The target is a diguanylate cyclase (GGDEF)-like protein from Rhizobium.

Target sequence: MRSFSSTVEHFIDRRKHVATNAGGIVIAVIVDTLDDIGRRYGPQWADTVMQSLALIVQSSVRRGDLVARLATNELGIFLPGATLENARDIGTRIRTGVSAATFSADGAALSVAIRLGGISFDGPADFNQLRQLADQMAFERGDESDDIPISALPAA

Starting binder: HDITSEEFKEKLEELIEESEKELEKLEKKGKSKNGERNLRDFIEFLKDFRDDFEENFGDDAPDEEVTKVFKYLKSSFEIYKFFFENLFR

Backbone model:
């Protein structure tokens, strides 16, 4: 007899164009230098940097992906139904876009450094937990080379 | 605390209604066509799932399984709602 869980999995596969396979990846994008920028140039320039970063991030994700501001120096990305490969490609595009961008405040060129960290989930998830874990990944290993560090949500 | 198949059907209908309200809010703001499309697809999925569940399981699905599925669907909605309320401009 086919289980309800197997039936749900089969039903979701038939609807794969729908970004609701009950999972995905949350990515944190953290700007290490933003507090310094705010102190030196004022909070309006920190916000301008975050807006420029958001445009880079938005151009790096797919049409179905969402970008939100999670904190003063942090953007969140929700990649519904994404694979780890999808998220790694996005991380690479974000780093490339930040490296190529010119950030400025009050006419001065700025150095903008980011951290990336991600959490994949495939079951029921609380967003606060996902964010906390993505933040942890970003802080622990998020300034390393090309690959975004992504961990799986631990079982409860 | 597990829910029953009857409770699942009621909660799923409520989730559809909540999702439709969020779509209305997002459409009035006009800030994200992709968000609107994603939420419409989510609502369509919920409605299709509701109809298929009623036809294929009625009140016969195990409480533990429907509870897990509802938590999945609710958590997906709450993540979408958070992002729609905080979309970066």
């Amino acid at each position: 007899m086919r289980s309800f869980s197997s039936t749900v999995e089969h039903f979701i596969d038939r609807r794969k164009h729908v970004a609701t396979n009950a999972g995905g990846i949350v990515i944190a994008v953290i700007v290490d230098t933003l507090d310094d920028i705010g102190r030196r140039y004022g909070p309006q320039w920190a916000d301008t940097v975050m807006q420029s970063l958001a445009l880079i991030v938005q151009s790096s994700v797919r049409r179905g992906d969402l970008v939100a501001r999670l904190a003063t120096n942090e953007l969140g990305i929700f990649l519904p139904g994404a694979t780890l490969e999808n998220a790694r490609d996005i991380g690479t595009r974000i780093r490339t876009g930040v490296s190529a961008a010119t950030f400025s405040a009050d006419g001065a060129a700025l150095s903008v450094a980011i951290r990336l960290g991600g959490i994949s989930f495939d079951g029921p998830a609380d967003f606060n937990q996902l964010r906390q874990l993505a933040d942890q990944m970003a802080f622990e290993r998020g300034d390393e080379s090309d690959d975004i560090p992504i961990s799986a949500l631990p079982a409860a | 605390h597990d829910i029953t198949s009857e409770e699942f059907k009621e909660k799923l209908e409520e989730l559809i209604e909540e999702s439709e309200k969020e779509l209305e809010k997002l459409e009035k703001k006009g800030k994200s066509k992709n968000g609107e499309r994603n939420l419409r697809d989510f609502i369509e999925f919920l409605k299709d799932f509701r109809d298929d569940f009623e036809e294929n399981f009625g009140d016969d699905a195990p409480d533990e399984e429907v509870t897990k599925v509802f938590k999945y669907l609710k958590s997906s909605f709450e993540i979408y709602k958070f992002f729609f309320e905080n979309l970066f401009r």

Every structure and change in binding described here is a computed prediction, not a measurement.

## Step 1: Positions 82 and 86

The starting binder, our first reference, receives F82→V and N86→W in helix 3. Its F82 packs against target L70 and F127, while N86 makes a backbone hydrogen bond with target R69. The pair is predicted to be harmful. V82 reaches only F127, and W86 rests on R69 and L70 without the hydrogen bond. Shortening one side chain and enlarging its neighbor may spoil the local fit.

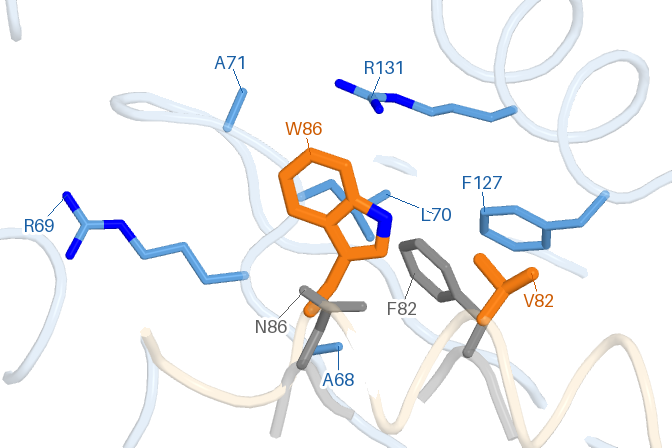
N86→W and F82→V near target R69, L70 and F127, with old side chains gray, new ones orange and target residues blue. Each close-up shows one of several predicted models, with close polar atoms joined by dashes; some don't hold up in repeat predictions, and the text doesn't count them.

## Step 2: Positions 4, 37, 61 and 68

The mutations are T4→N, R37→K, A61→M and K68→Y. Binder T4 has no steady contact, R37 lies near the like-charged target R63, A61 touches target F4, and K68 grazes target P124.

The variant is predicted to bind far more tightly and becomes the reference. The pose shifts: M61 packs on target T7, V8 and F11, Y68 lies against R15 and P124, and N4 and K37 make no steady contact. Added packing and reduced repulsion are plausible reasons, though no mutation can be credited alone.

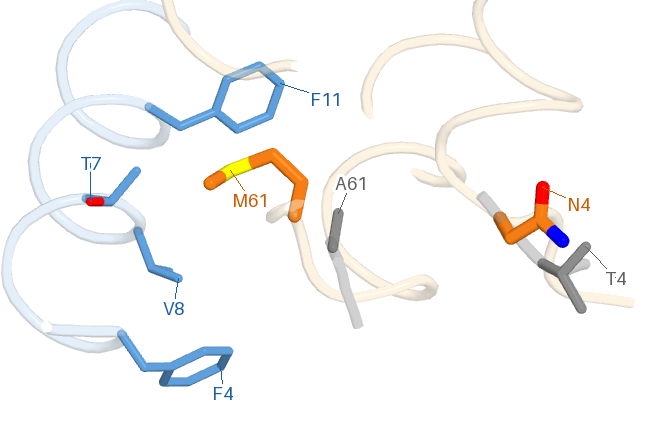
A61→M and T4→N, with target F4, T7, V8 and F11.

## Step 3: Position 45

F45→E replaces a ring in binder helix 2 that now packs on target H17, V18 and N21. Weaker binding is predicted. E45 moves to target A19 and T20, hydrogen bonding to the T20 backbone, which apparently fails to repay the lost packing in this setting.

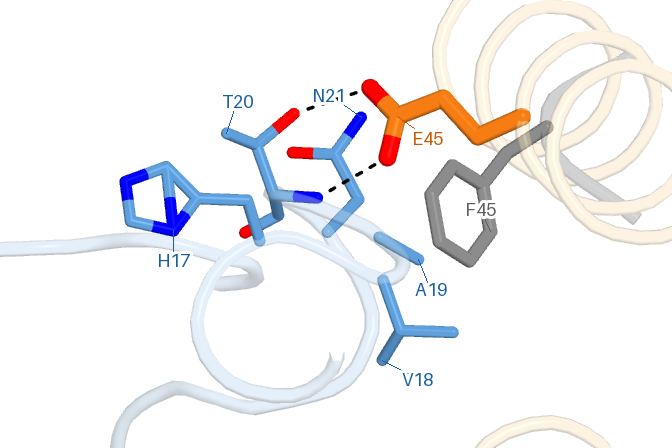
F45→E beside target H17, V18, A19, T20 and N21.

## Step 4: Position 45 again

F45→W puts a larger ring against the same target H17, V18 and N21. This is predicted to be harmful. W45 keeps these partners and hydrogen bonds to H17, but binder F49 and F53 lose target F11. The extra bulk may displace neighboring packing.

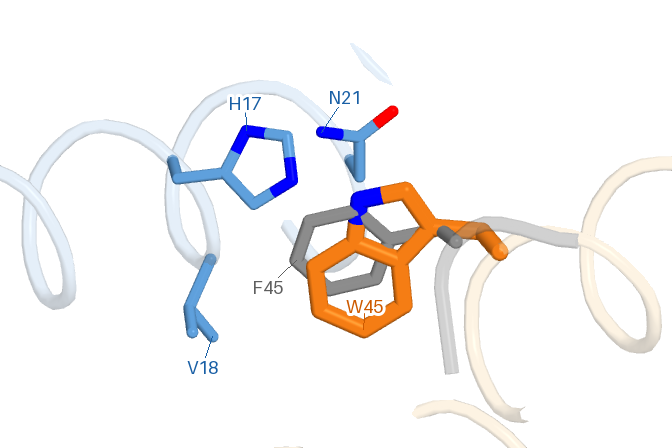
F45→W beside target H17, V18 and N21.

## Step 5: Positions 52, 57, 75 and 83

This step combines D52→N, F57→H, S75→A and F83→V. Binder D52 forms a salt bridge with target R14, F57 covers target T7, H10, F11 and R14, and S75 hydrogen bonds to the target A125 backbone. F83 sits among target L66, A68, G76, I77, F78 and F127.

The combination is predicted to be very harmful, and no reliable pose emerges. Valine probably underfills the hydrophobic site of F83, but the other mutations could share the blame.

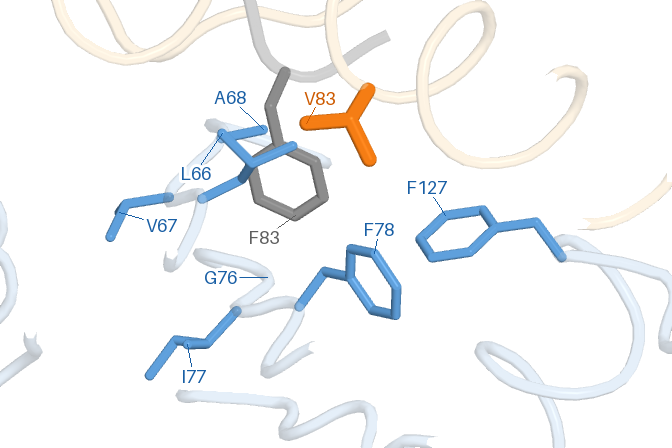
F83→V among target L66, A68, F78 and F127.

## Step 6: Positions 38, 60, 61 and 80

Next come N38→Q, D60→S, M61→A and Y80→F. Binder N38 hydrogen bonds to the target G64 backbone, and D60 brushes target R2 and F4. M61 packs on target T7, V8 and F11, and Y80 on target L66, F78 and P80.

The variant is predicted to bind far more weakly. Its placement is too uncertain to assign contacts, though losing the methionine's reach or disturbing the N38 hydrogen bond might contribute.

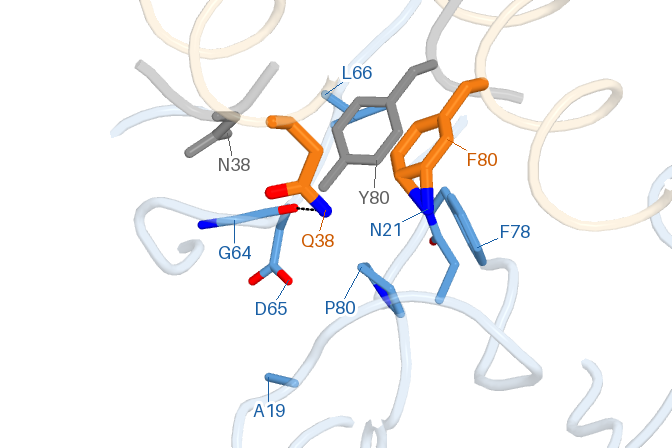
Y80→F and N38→Q near target G64, L66, F78 and P80.

## Step 7: Positions 57, 80, 82 and 87

The mutations are F57→L, Y80→W, F82→L and L87→M. Binder F57 covers target T7, H10, F11 and R14; Y80 meets target L66, F78 and P80; F82 meets target L70 and F127; and L87 skims target L66, V67 and A68.

Together they are predicted to be harmful. L57 keeps only H10 and R14, L82 loses L70, and W80 and M87 both leave L66. Leucine seems to cover less surface than the rings it replaces.

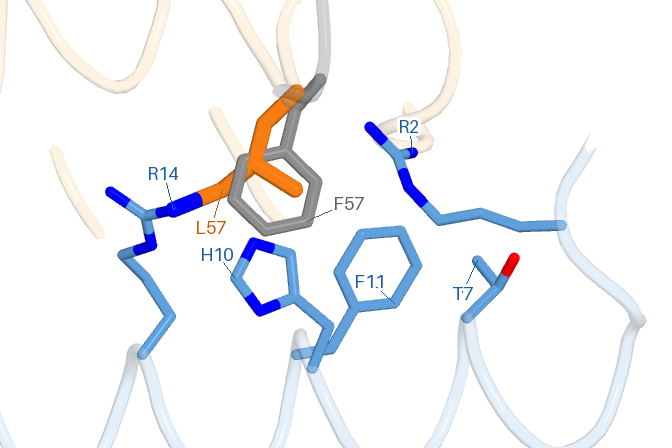
F57→L beside target T7, H10, F11 and R14.

## Step 8: Position 42

F42→M changes a binder residue that only grazes target N21. The prediction is much weaker binding. M42 has no steady contact, and distant binder M61 loses target T7 and V8. Direct contacts hardly explain so large an effect; the ring may support the binder's own fold.

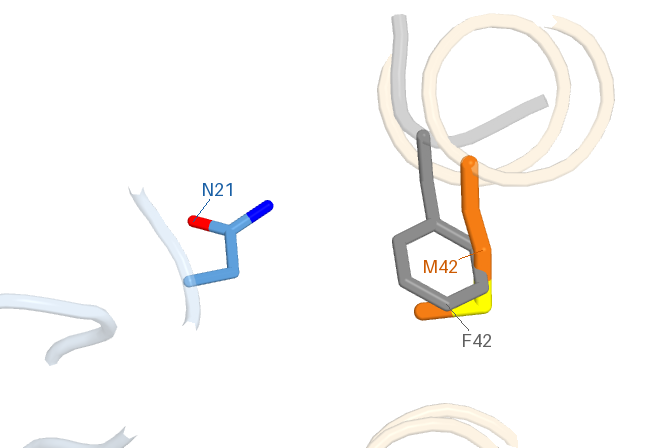
F42→M beside target N21.

## Step 9: Positions 72 and 83

Y72→E accompanies F83→H. Binder Y72 nestles among target V18, A19, A22, G23 and F121 through P124, hydrogen bonding to D122 and the backbones of G23 and G123. F83 occupies the target site around L66, F78 and F127.

The pair is predicted to be very harmful, leaving no dependable pose. Both mutations put more polar groups into largely nonpolar surroundings, and E72 might also repel D122.

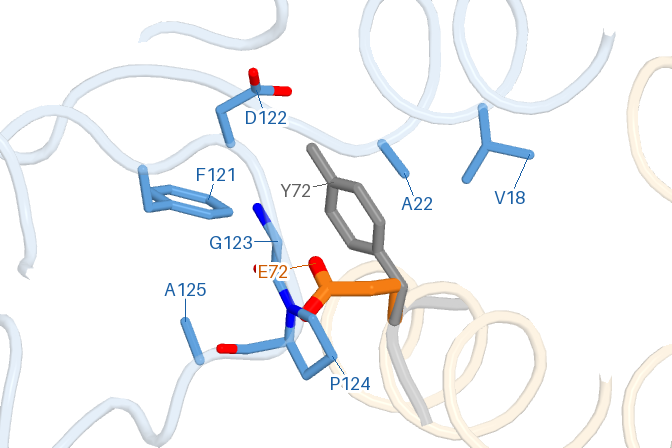
Y72→E, laid onto the reference pose, with target V18, A22, F121, D122 and P124.

## Step 10: Positions 57, 65, 72 and 86

This step makes F57→L, E65→Y, Y72→V and N86→W. Binder E65 packs on target F11 and I12 and forms a salt bridge with R15. Binder F57 lies along target T7 to R14, Y72 sits between target V18 and P124, and N86 bonds to the target R69 backbone.

Binding is predicted to be far weaker. V72 retains only V18, G123 and P124, L57 loses T7 and F11, Y65 cannot form the salt bridge, and W86 loses the backbone bond. These losses probably add up.

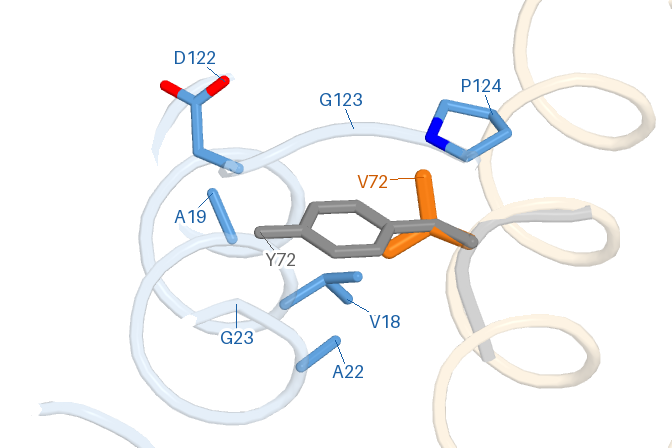
Y72→V among target V18, A22, G123 and P124.

## Step 11: Positions 53 and 87

F53→K replaces a binder ring resting on target F11, and L87→M alters a light contact with target L66, V67 and A68. The variant is predicted to bind much more weakly. K53 finds no steady partner, M87 still skims V67 and A68, and binder D52 loses its salt bridge with target R14. A charge among the aromatic residues of helix 2 may unsettle their packing.

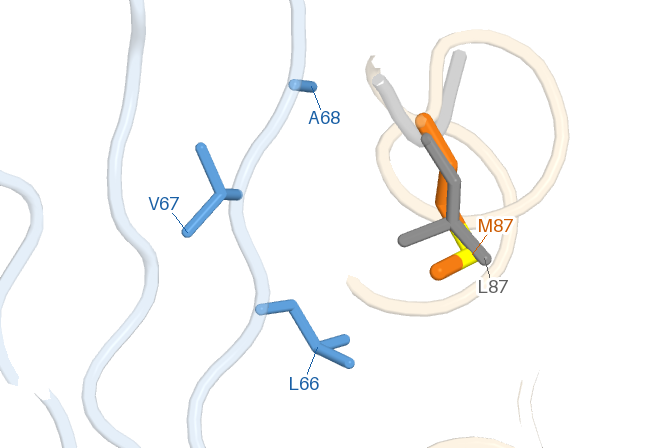
L87→M beside target L66, V67 and A68.

## Step 12: Position 83

F83→W enlarges the binder ring held by target L66, A68, G76, I77, F78 and F127. This single mutation is predicted to be very harmful. W83 adds target V67 and L70, yet binder F57, M61 and Y72 each lose some packing. The site probably cannot take tryptophan without displacing the binder.

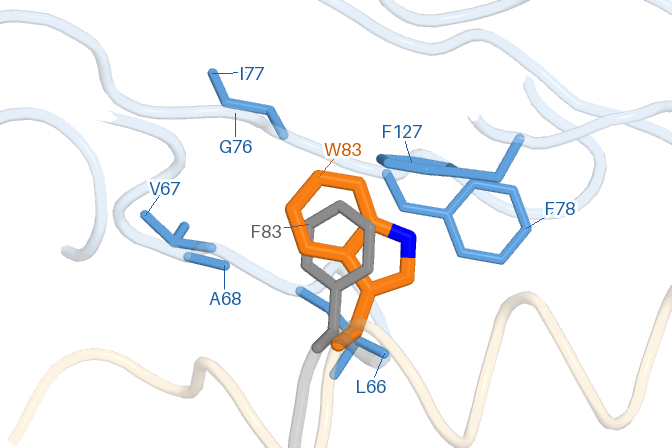
F83→W among target L66, A68, F78 and F127.

## Step 13: Positions 38 and 53

N38→I and F53→I replace the binder residues that hydrogen bond to the target G64 backbone and pack on target F11, respectively. Far weaker binding is predicted. The pose shifts, with I38 on target G64 and L66 and I53 on target F4. Isoleucine's side chain cannot hydrogen bond and has no ring, so either loss could be responsible.

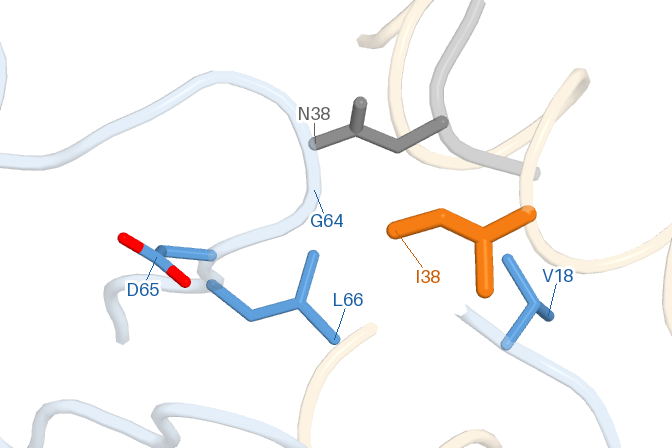
N38→I near target G64, D65 and L66.

## Step 14: Positions 72 and 88

The mutations are Y72→F and F88→V. Binder Y72 packs between target V18 and P124, with hydrogen bonds to G23, D122 and G123. Binder F88 touches target M50, Q51, A54, R69 and L75 and makes a backbone hydrogen bond with V67.

The pair is predicted to be helpful and becomes the reference. F72 keeps all the packing without the hydrogen bonds, suggesting that the ring matters more than the hydroxyl. V88 keeps its backbone bond and settles on target A54, Q58 and V67 through R69, perhaps fitting the strand more closely. Their separate contributions are unknown.

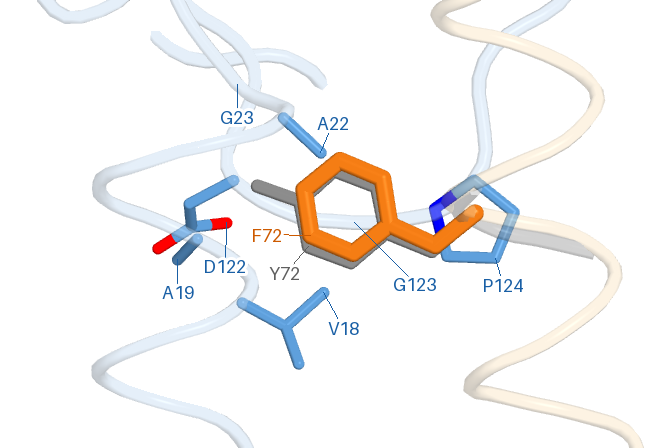
Y72→F among target V18, A22, D122 and P124.

## Step 15: Position 80

Y80→R replaces a binder ring that contacts target L66, F78 and P80. The variant is predicted to bind more tightly and is carried forward as the reference. R80 touches only F78, which does not explain the gain, and binder F49, F53 and F57 lose target F11. However, binder N34, K37 and N38 gain contacts with target D65, G64 and L66, so the flexible arginine may let helix 2 settle closer there.

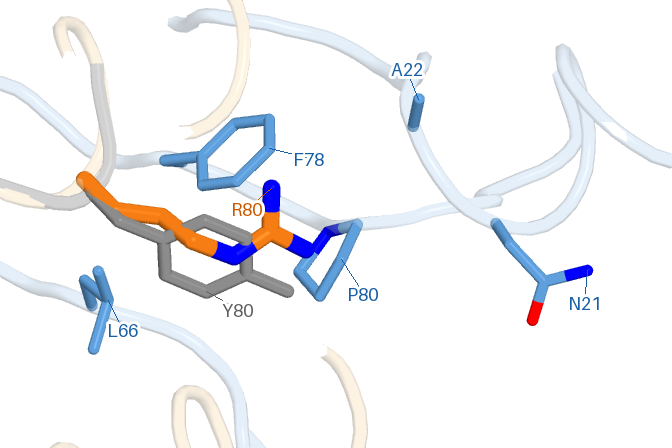
Y80→R near target L66, F78 and P80.

## Step 16: Position 34

N34→Q lengthens a binder side chain that packs on target R63 and hydrogen bonds to the D65 backbone. It is predicted to be harmless but no improvement, so the reference stays. Q34 bonds to the target R62 backbone instead, apparently an even trade.

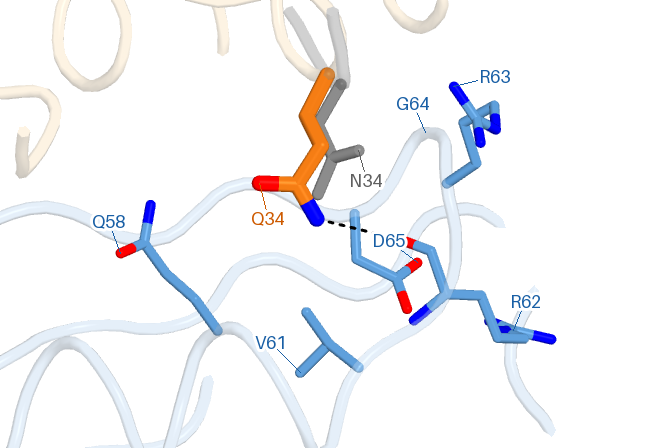
N34→Q near target R62, R63 and D65.

## Step 17: Positions 45, 68, 84 and 89

This step combines F45→E, Y68→E, F84→I and R89→Q. Binder F45 packs on target H17, V18 and N21, Y68 on target R15 and P124, and F84 on target L66, while R89 grazes target Q58.

Predicted binding is essentially unchanged, and the reference is kept. E45 hydrogen bonds to N21, E68 retains only P124, and I84 and Q89 keep their predecessors' partners. Binder F53 and F57 regain target F11. Since F45→E was unfavorable in step 3, its cost may depend on the background or be offset here.

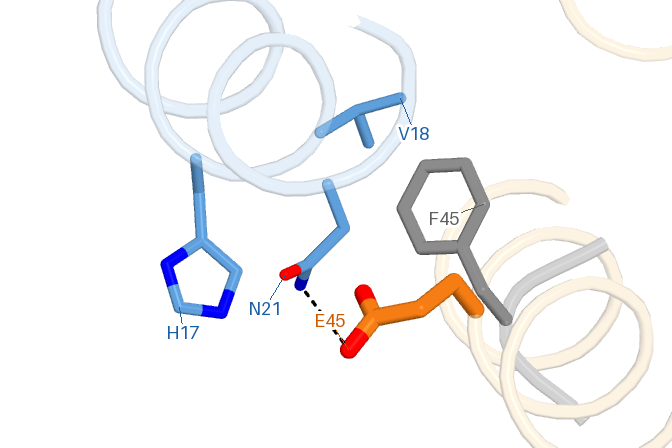
F45→E beside target H17, V18 and N21.

## What the target wants

The best design comes from step 15 and carries T4→N, R37→K, A61→M, K68→Y, Y72→F, Y80→R and F88→V. It is predicted to bind far more tightly than the starting binder.

Final binder: HDINSEEFKEKLEELIEESEKELEKLEKKGKSKNGEKNLRDFIEFLKDFRDDFEENFGDDMPDEEVTYVFKFLKSSFEIRKFFFENLVR

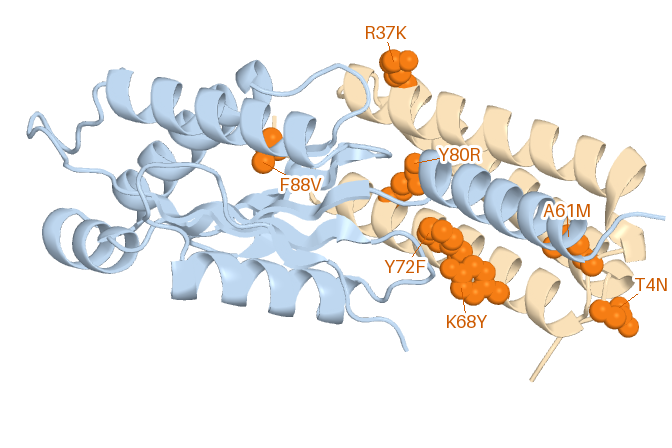
The final complex, with the target pale blue, the binder pale orange and side chains that differ from the start as orange spheres.

The predictions favor a hydrophobic face on binder helix 3. Position 83 suits phenylalanine, fitted among target L66, F78 and F127, with I79 and F82 packing alongside. Position 72 suits an aromatic ring between target V18 and P124 and needs no hydroxyl. Arginine is preferred to tyrosine at 80, and valine serves at 88.

Around this core, the favored design places binder F45, F49, F57, M61 and Y68 along the target helix bearing R14, R15 and V18, with E65 pairing with R15. Binder N34, N38, S75, S76, N86 and V88 hydrogen bond to target backbone, and position 34 also accepts glutamine.

The predictions disfavor tryptophan at binder positions 45 and 83 and methionine in place of F42. With less certainty, because those mutations came in groups, they also disfavor small or polar replacements at 72 and 83, giving up the rings at 53, 57 and 82, and replacing N38 or N86. At this target, a side chain that fits without displacing its neighbors appears more valuable than one that simply touches more residues.